The site on this EthD family reductase from Rhodocyclales posed a problem of mixed chemistry: aromatic and aliphatic side chains lay among acids, amides and exposed backbone, so a binder had to cover greasy surface while finding partners for the polar groups beside it. All structures and binding effects described here were computed, not measured in a laboratory.

The target sequence was: MIKVTVMYPYVFGSRFDSEYYLCRHVPMVKKLLGDDLKRIDVDFGLVVDGCMQPEFSVMGHLHFESVEAFKASFGPHADMIQGDIQNYTDLIPKLQVSEIRALV

The starting design, a 70-residue minibinder, was: QPFSAAFRRTLFRFYQAKGDPEEVIRQYGIFFEPFFERLEERGGRLDEDATPEERRAARRLLRERRRLRQ

The predicted pose of the binder on its target:
Amino acid sequence: MIKVTVMYPYVFGSRFDSEYYLCRHVPMVKKLLGDDLKRIDVDFGLVVDGCMQPEFSVMGHLHFESVEAFKASFGPHADMIQGDIQNYTDLIPKLQVSEIRALV
Amino acid sequence: QPFSAAFRRTLFRFYQAKGDPEEVIRQYGIFFEPFFERLEERGGRLDEDATPEERRAARRLLRERRRLRQ
Repeated sequence: MIKVTVMYPYVFGSRFDSEYYLCRHVPMVKKLLGDDLKRIDVDFGLVVDGCMQPEFSVMGHLHFESVEAFKASFGPHADMIQGDIQNYTDLIPKLQVSEIRALV
Repeated sequence: QPFSAAFRRTLFRFYQAKGDPEEVIRQYGIFFEPFFERLEERGGRLDEDATPEERRAARRLLRERRRLRQ
């Protein structure tokens, strides 16, 4: 099992339309990828006592069986998924692909 | 199938933010690989509505991708 993590850095004054992301973008991604997308988690960064702002305002965690499964599932839909980013944010995300070594 | 203007804008924004073709390939290559494969098949030619900046970015990214795959 692998996870593709999309992390949007916190930038003061930047636009992140959370309603569009949660109600339009994420549902579209789930529909396009279907059963190949095993799980998706979306995290919003918190301000915790003694901290000013989180390093990342939003993180999306997409779970796939393997890197090859991700490539095969995502590739045909890359245009629609990546082209939709401008509709909810002007942030430049960071990306990481990880092996999941422990499940809770 | 050609990629949309919206998709190309996303790639170009990421390219400008990193300022380095190698970093774009390293960080975003898995998301943009379908685009690079298509671009290779077209001999490096973008759609007619691509800007000169987008064309320069595409050429540098293809060259870097070829180098890293050696």

The binder's first helix ran from the target's helical A78–Q86 stretch to the loop at D90–P93, while its second met target F70, F74 and strand residue L95. Each mutant was compared with the parent, the best design up to that point.

With A17L, predicted affinity for the target decreased. Alanine 17, in the binder's first helix, had rested against target I92, and the leucine mutant could not be placed with confidence. Crowding was a possible cause, but there were no reliable contacts to check.

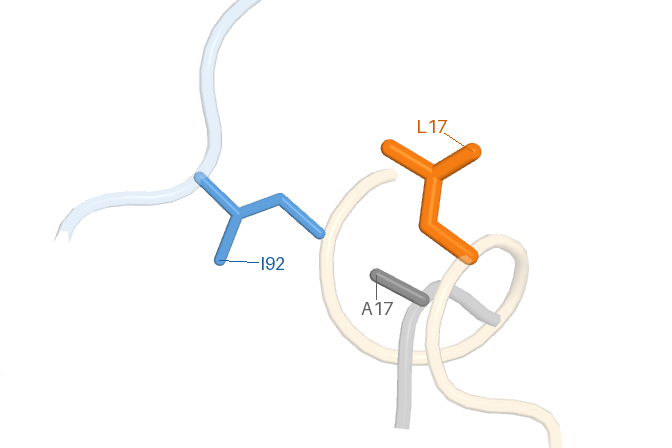
A17L beside target I92, with the old side chain in gray, the new one in orange and the target in blue. These views use one predicted model apiece and draw its polar contacts as dashes; the text counts only contacts that most of the models share.

The predicted outcome for F7Y, relative to the parent, was a gain. Both rings, early in the first helix, lay against target A78, D79 and Q82. Binder T10 now packed against Q82, while binder F3 lost its packing with D79 and R13 with I92. A hydroxyl plausibly suited these polar surroundings, although it showed no hydrogen bond. This mutant became the parent.

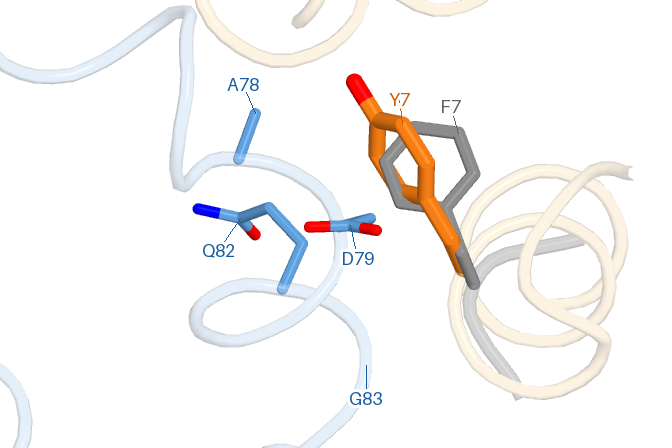
F7Y with target A78, D79, Q82 and G83.

Introducing I30F was expected to weaken binding. In the second helix, isoleucine had covered target F70 and K71. Phenylalanine kept F70 but exchanged K71 for L95 and V97, and binder Y28 also settled against L95. Reaching further hydrophobic surface evidently did not compensate, perhaps because the rigid ring fitted less well.

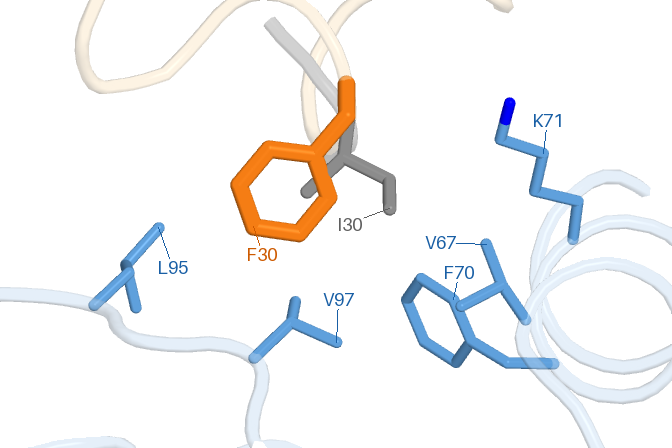
I30F with target V67, F70, K71, L95 and V97.

A17I left the design a weaker binder in the prediction. Isoleucine kept alanine's contact with target I92, which binder K18 now met too, so no lost contact explained the result. Taken with the leucine mutant, it suggested little room for bulk at position 17.

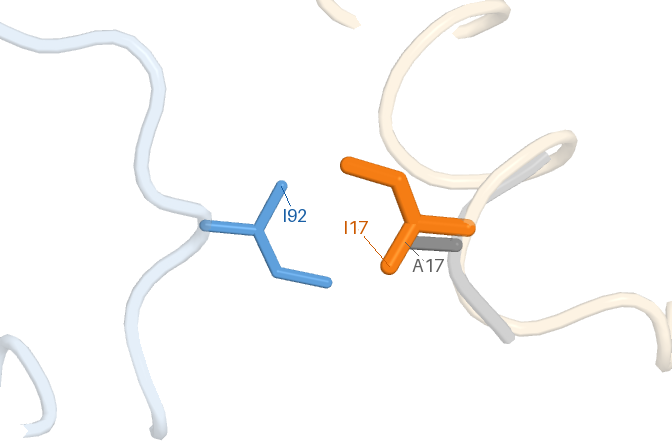
A17I next to target I92.

For T10S, the computed result was a loss of affinity. Threonine, in the first helix, had hydrogen-bonded to the backbone of target Q82 and packed against that residue; serine only grazed Q82 and I85. The missing methyl group had probably both filled space and oriented the hydroxyl.

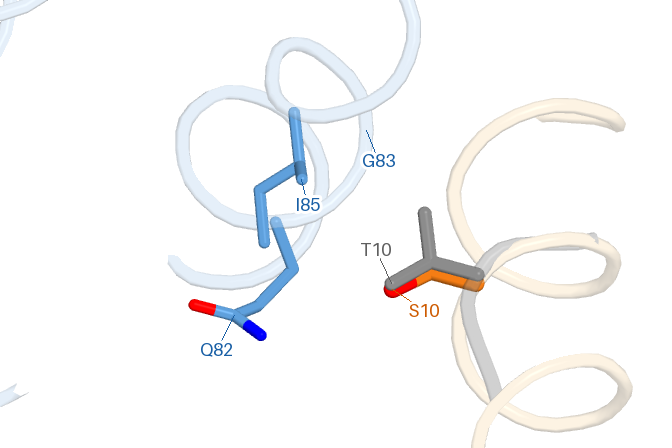
T10S with target Q82, G83 and I85.

With F14A, modelled affinity fell. The first-helix ring had covered I92 and P93 in the target's loop, whereas alanine scarcely reached I92. Binder A17 also lost its hold on I92, although Y28 gained contact with target L95. The loop seemed to need a substantial hydrophobic partner.

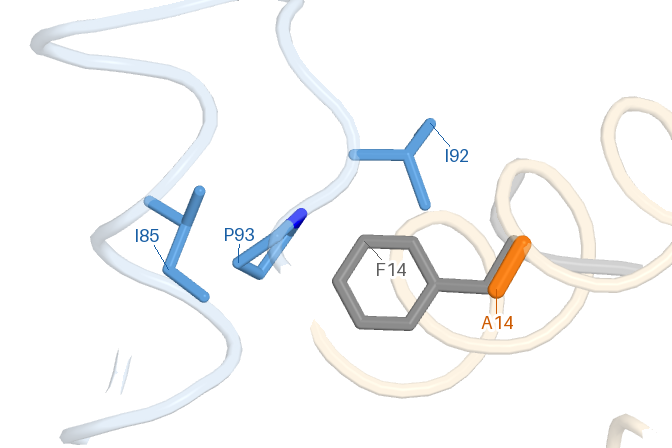
F14A with target I85, I92 and P93.

Against the parent, F31Y came out as a predicted loss. Phenylalanine 31, in the second helix, had sat among target V4, V6, F70, F74, Q82 and L95. Tyrosine retained F74, Q82 and L95 and added a backbone hydrogen bond with Q82; binder Y7 also bonded to Q82, and R13 regained target I92. These additions may have been outweighed by the cost of putting a hydroxyl in a largely nonpolar pocket.

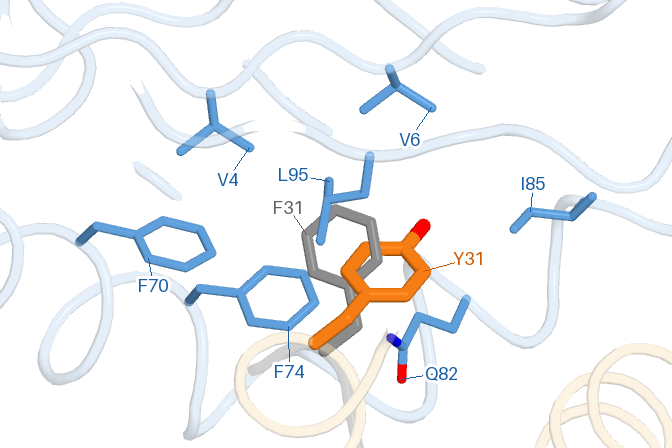
F31Y among target V4, V6, F70, F74, Q82, I85 and L95.

Taking on Y7R was predicted to weaken binding greatly. Arginine formed a salt bridge with target D79 and still lay against Q82, but gave up A78. Binder T10 stopped packing on Q82, and F31 lost target V6 while gaining a backbone hydrogen bond with Q82. The charge pair was apparently a poor substitute for a flat ring.

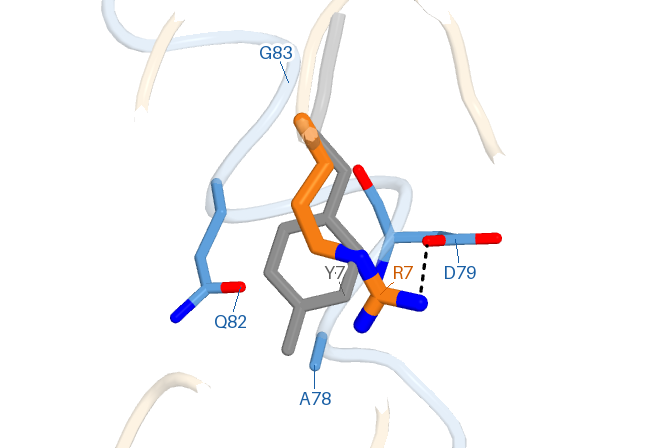
Y7R with target A78, D79, Q82 and G83.

Y7M made for a weaker predicted binder. Methionine kept target A78 and D79 but not Q82. Again binder T10 lost its packing there and F31 gained the backbone bond. Of the residues tried at position 7, only the aromatics spanned A78, D79 and Q82 together, which probably mattered.

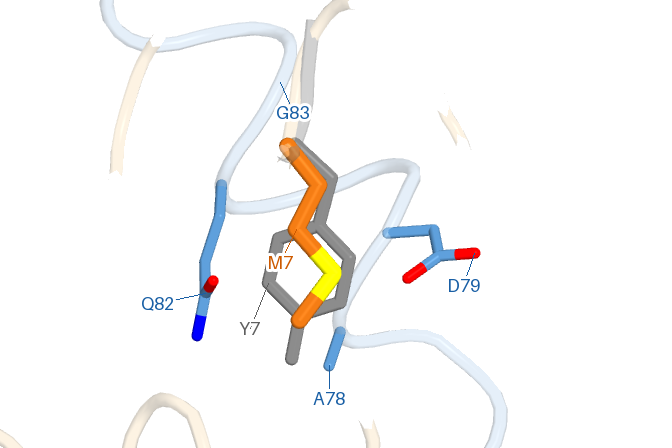
Y7M with target A78, D79, Q82 and G83.

For Q27M, the prediction was essentially no change in affinity. Glutamine and methionine alike, in the second helix, merely brushed target K94 and L95, so the chemistry at this peripheral position presumably counted for little. The parent was kept.

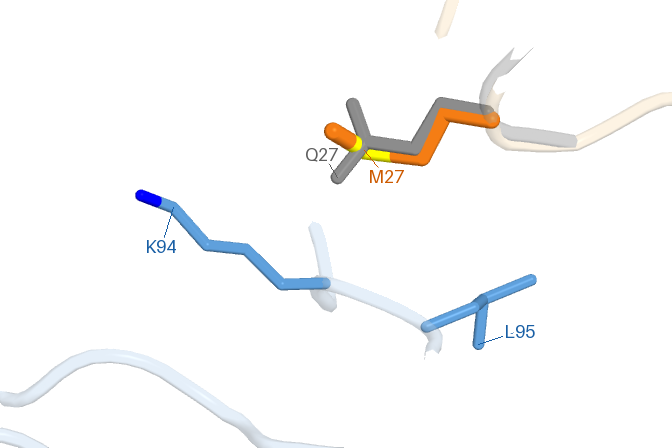
Q27M near target K94 and L95.

With F31H, predicted affinity dropped steeply. Phenylalanine had filled the pocket around target F70, F74 and L95, but the histidine mutant had no dependable docked arrangement. As with tyrosine, I inferred that a polar ring was unwelcome there.

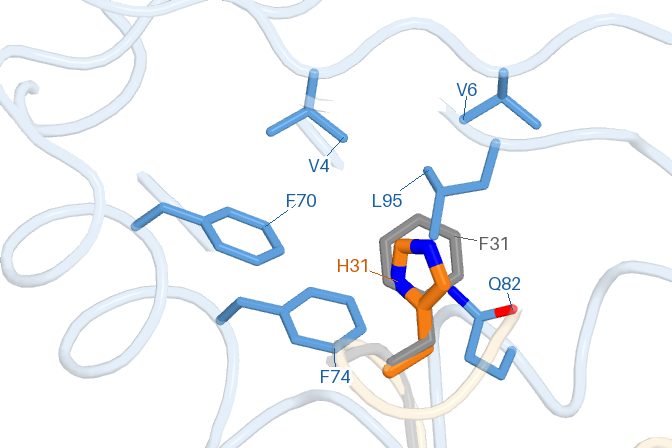
F31H laid onto the parent's pose, among target V4, V6, F70, F74, Q82 and L95.

The computed outcome for Y28Q was a loss relative to the parent. Both tyrosine and glutamine, in the second helix, hydrogen-bonded to the backbone of target P93, so the contacts did not account for the difference. The stiffer ring may have held its donor in place better.

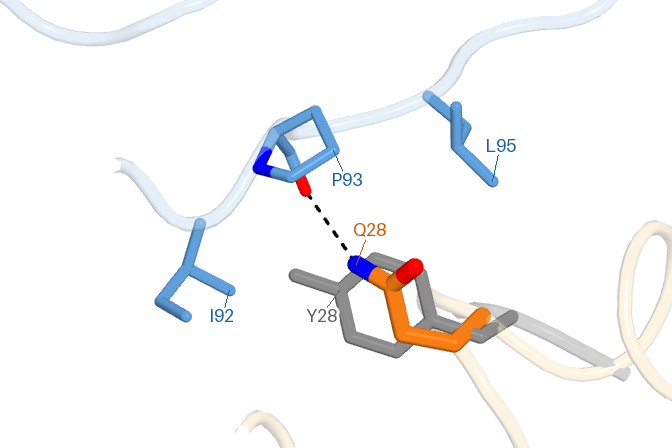
Y28Q with target I92, P93 and L95.

Introducing F31L was predicted to improve binding. Leucine kept target F74, Q82 and L95 and let go of V4, V6 and F70. Tyrosine had shed the same partners and fared worse, so reach alone could not be decisive. A compact, wholly nonpolar side chain probably sat more comfortably in the pocket. This mutant became the parent.

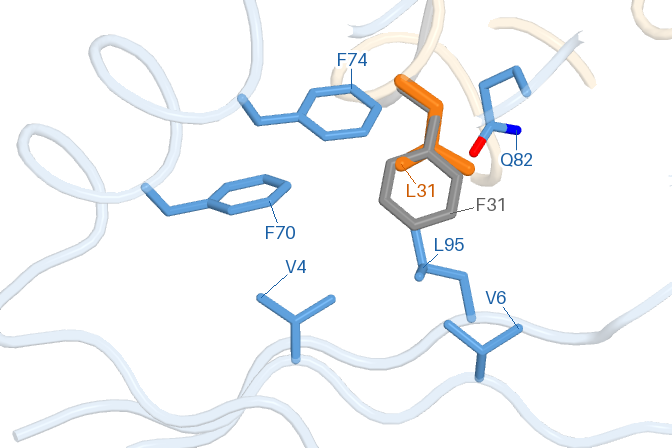
F31L among target V4, V6, F70, F74, Q82 and L95.

F3P left the design a stronger binder in the model. In the loop before the first helix, both residues made only glancing contact with target D79, so the interface offered no explanation. Proline may have restrained the loop. The edit was carried forward into the parent.

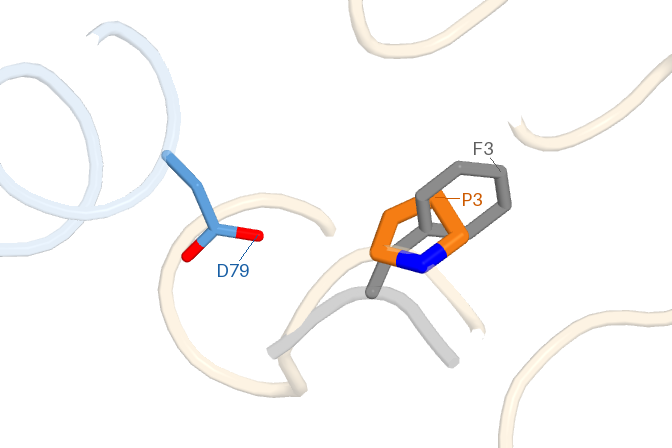
F3P near target D79.

For A6M, the predicted result was a large loss of affinity. Alanine, in the first helix, had sat against target G83; methionine kept that contact and extended to Q86. Glycine lets helices approach closely, and a long side chain probably obstructed that approach.

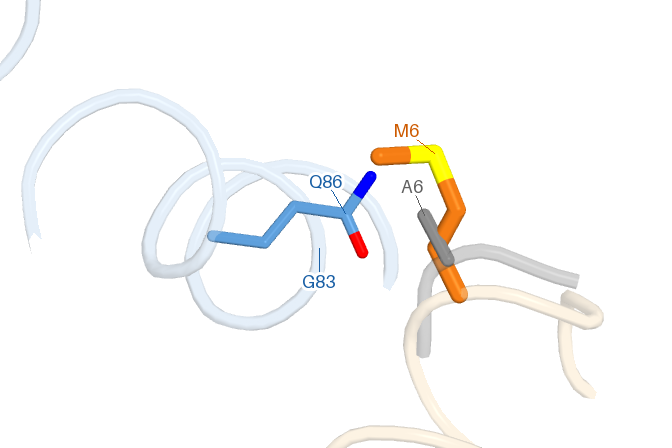
A6M with target G83 and Q86.

With Y28Q, now on the parent carrying L31 and P3, predicted affinity again decreased. The hydrogen bond to the backbone of target P93 survived as before, reinforcing the inference that tyrosine supplied something beyond that bond.

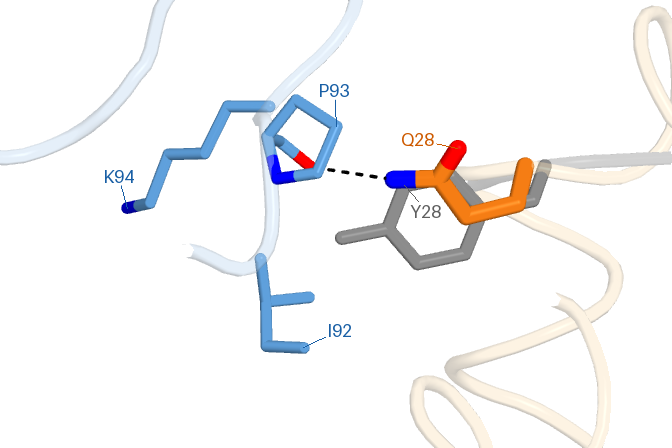
Y28Q with target I92, P93 and K94.

The best design overall was F3P+F7Y+F31L, predicted to bind far better than the start, with a confidently modelled interface.

Its sequence was: QPPSAAYRRTLFRFYQAKGDPEEVIRQYGILFEPFFERLEERGGRLDEDATPEERRAARRLLRERRRLRQ

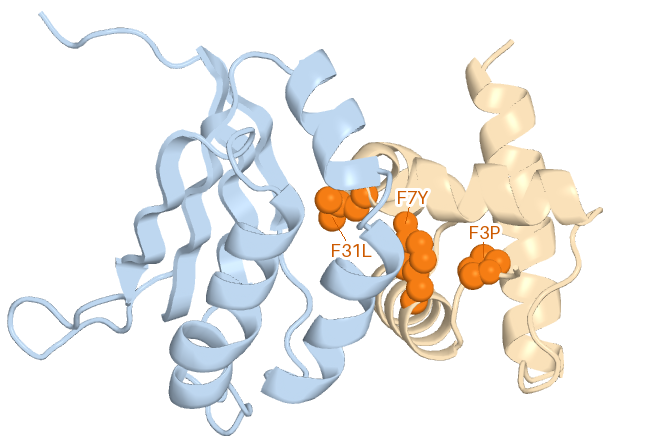
The final complex, with the target in pale blue, the binder in pale orange and the side chains that differ from the start as orange spheres.

For this target, the predictions favored an aromatic at binder position 7, preferably tyrosine, across target A78, D79 and Q82, and nonpolar leucine at 31 against F74 and L95. They favored keeping the binder's T10 at the Q82 backbone, F14 over I92 and P93, Y28 at the P93 backbone and I30 on F70 and K71, with alanines at 6 and 17 facing G83 and I92. Proline was preferred at 3, and position 27 accepted either residue tried.

Around this core, binder S4 and R38 engaged target D79, R9 bonded to Q86, R13 bonded to the backbone of T89 and D90, and P34 lay on G75 and A78. None of these was edited, nor was binder K18, which sat near the like charge of target K94. The changes to avoid, by these predictions, were bulk at 6 or 17, a ring at 30, polar rings at 31, flexible chains at 7 or 28, and trimming 10 or 14, even where the replacement offered a new hydrogen bond or salt bridge.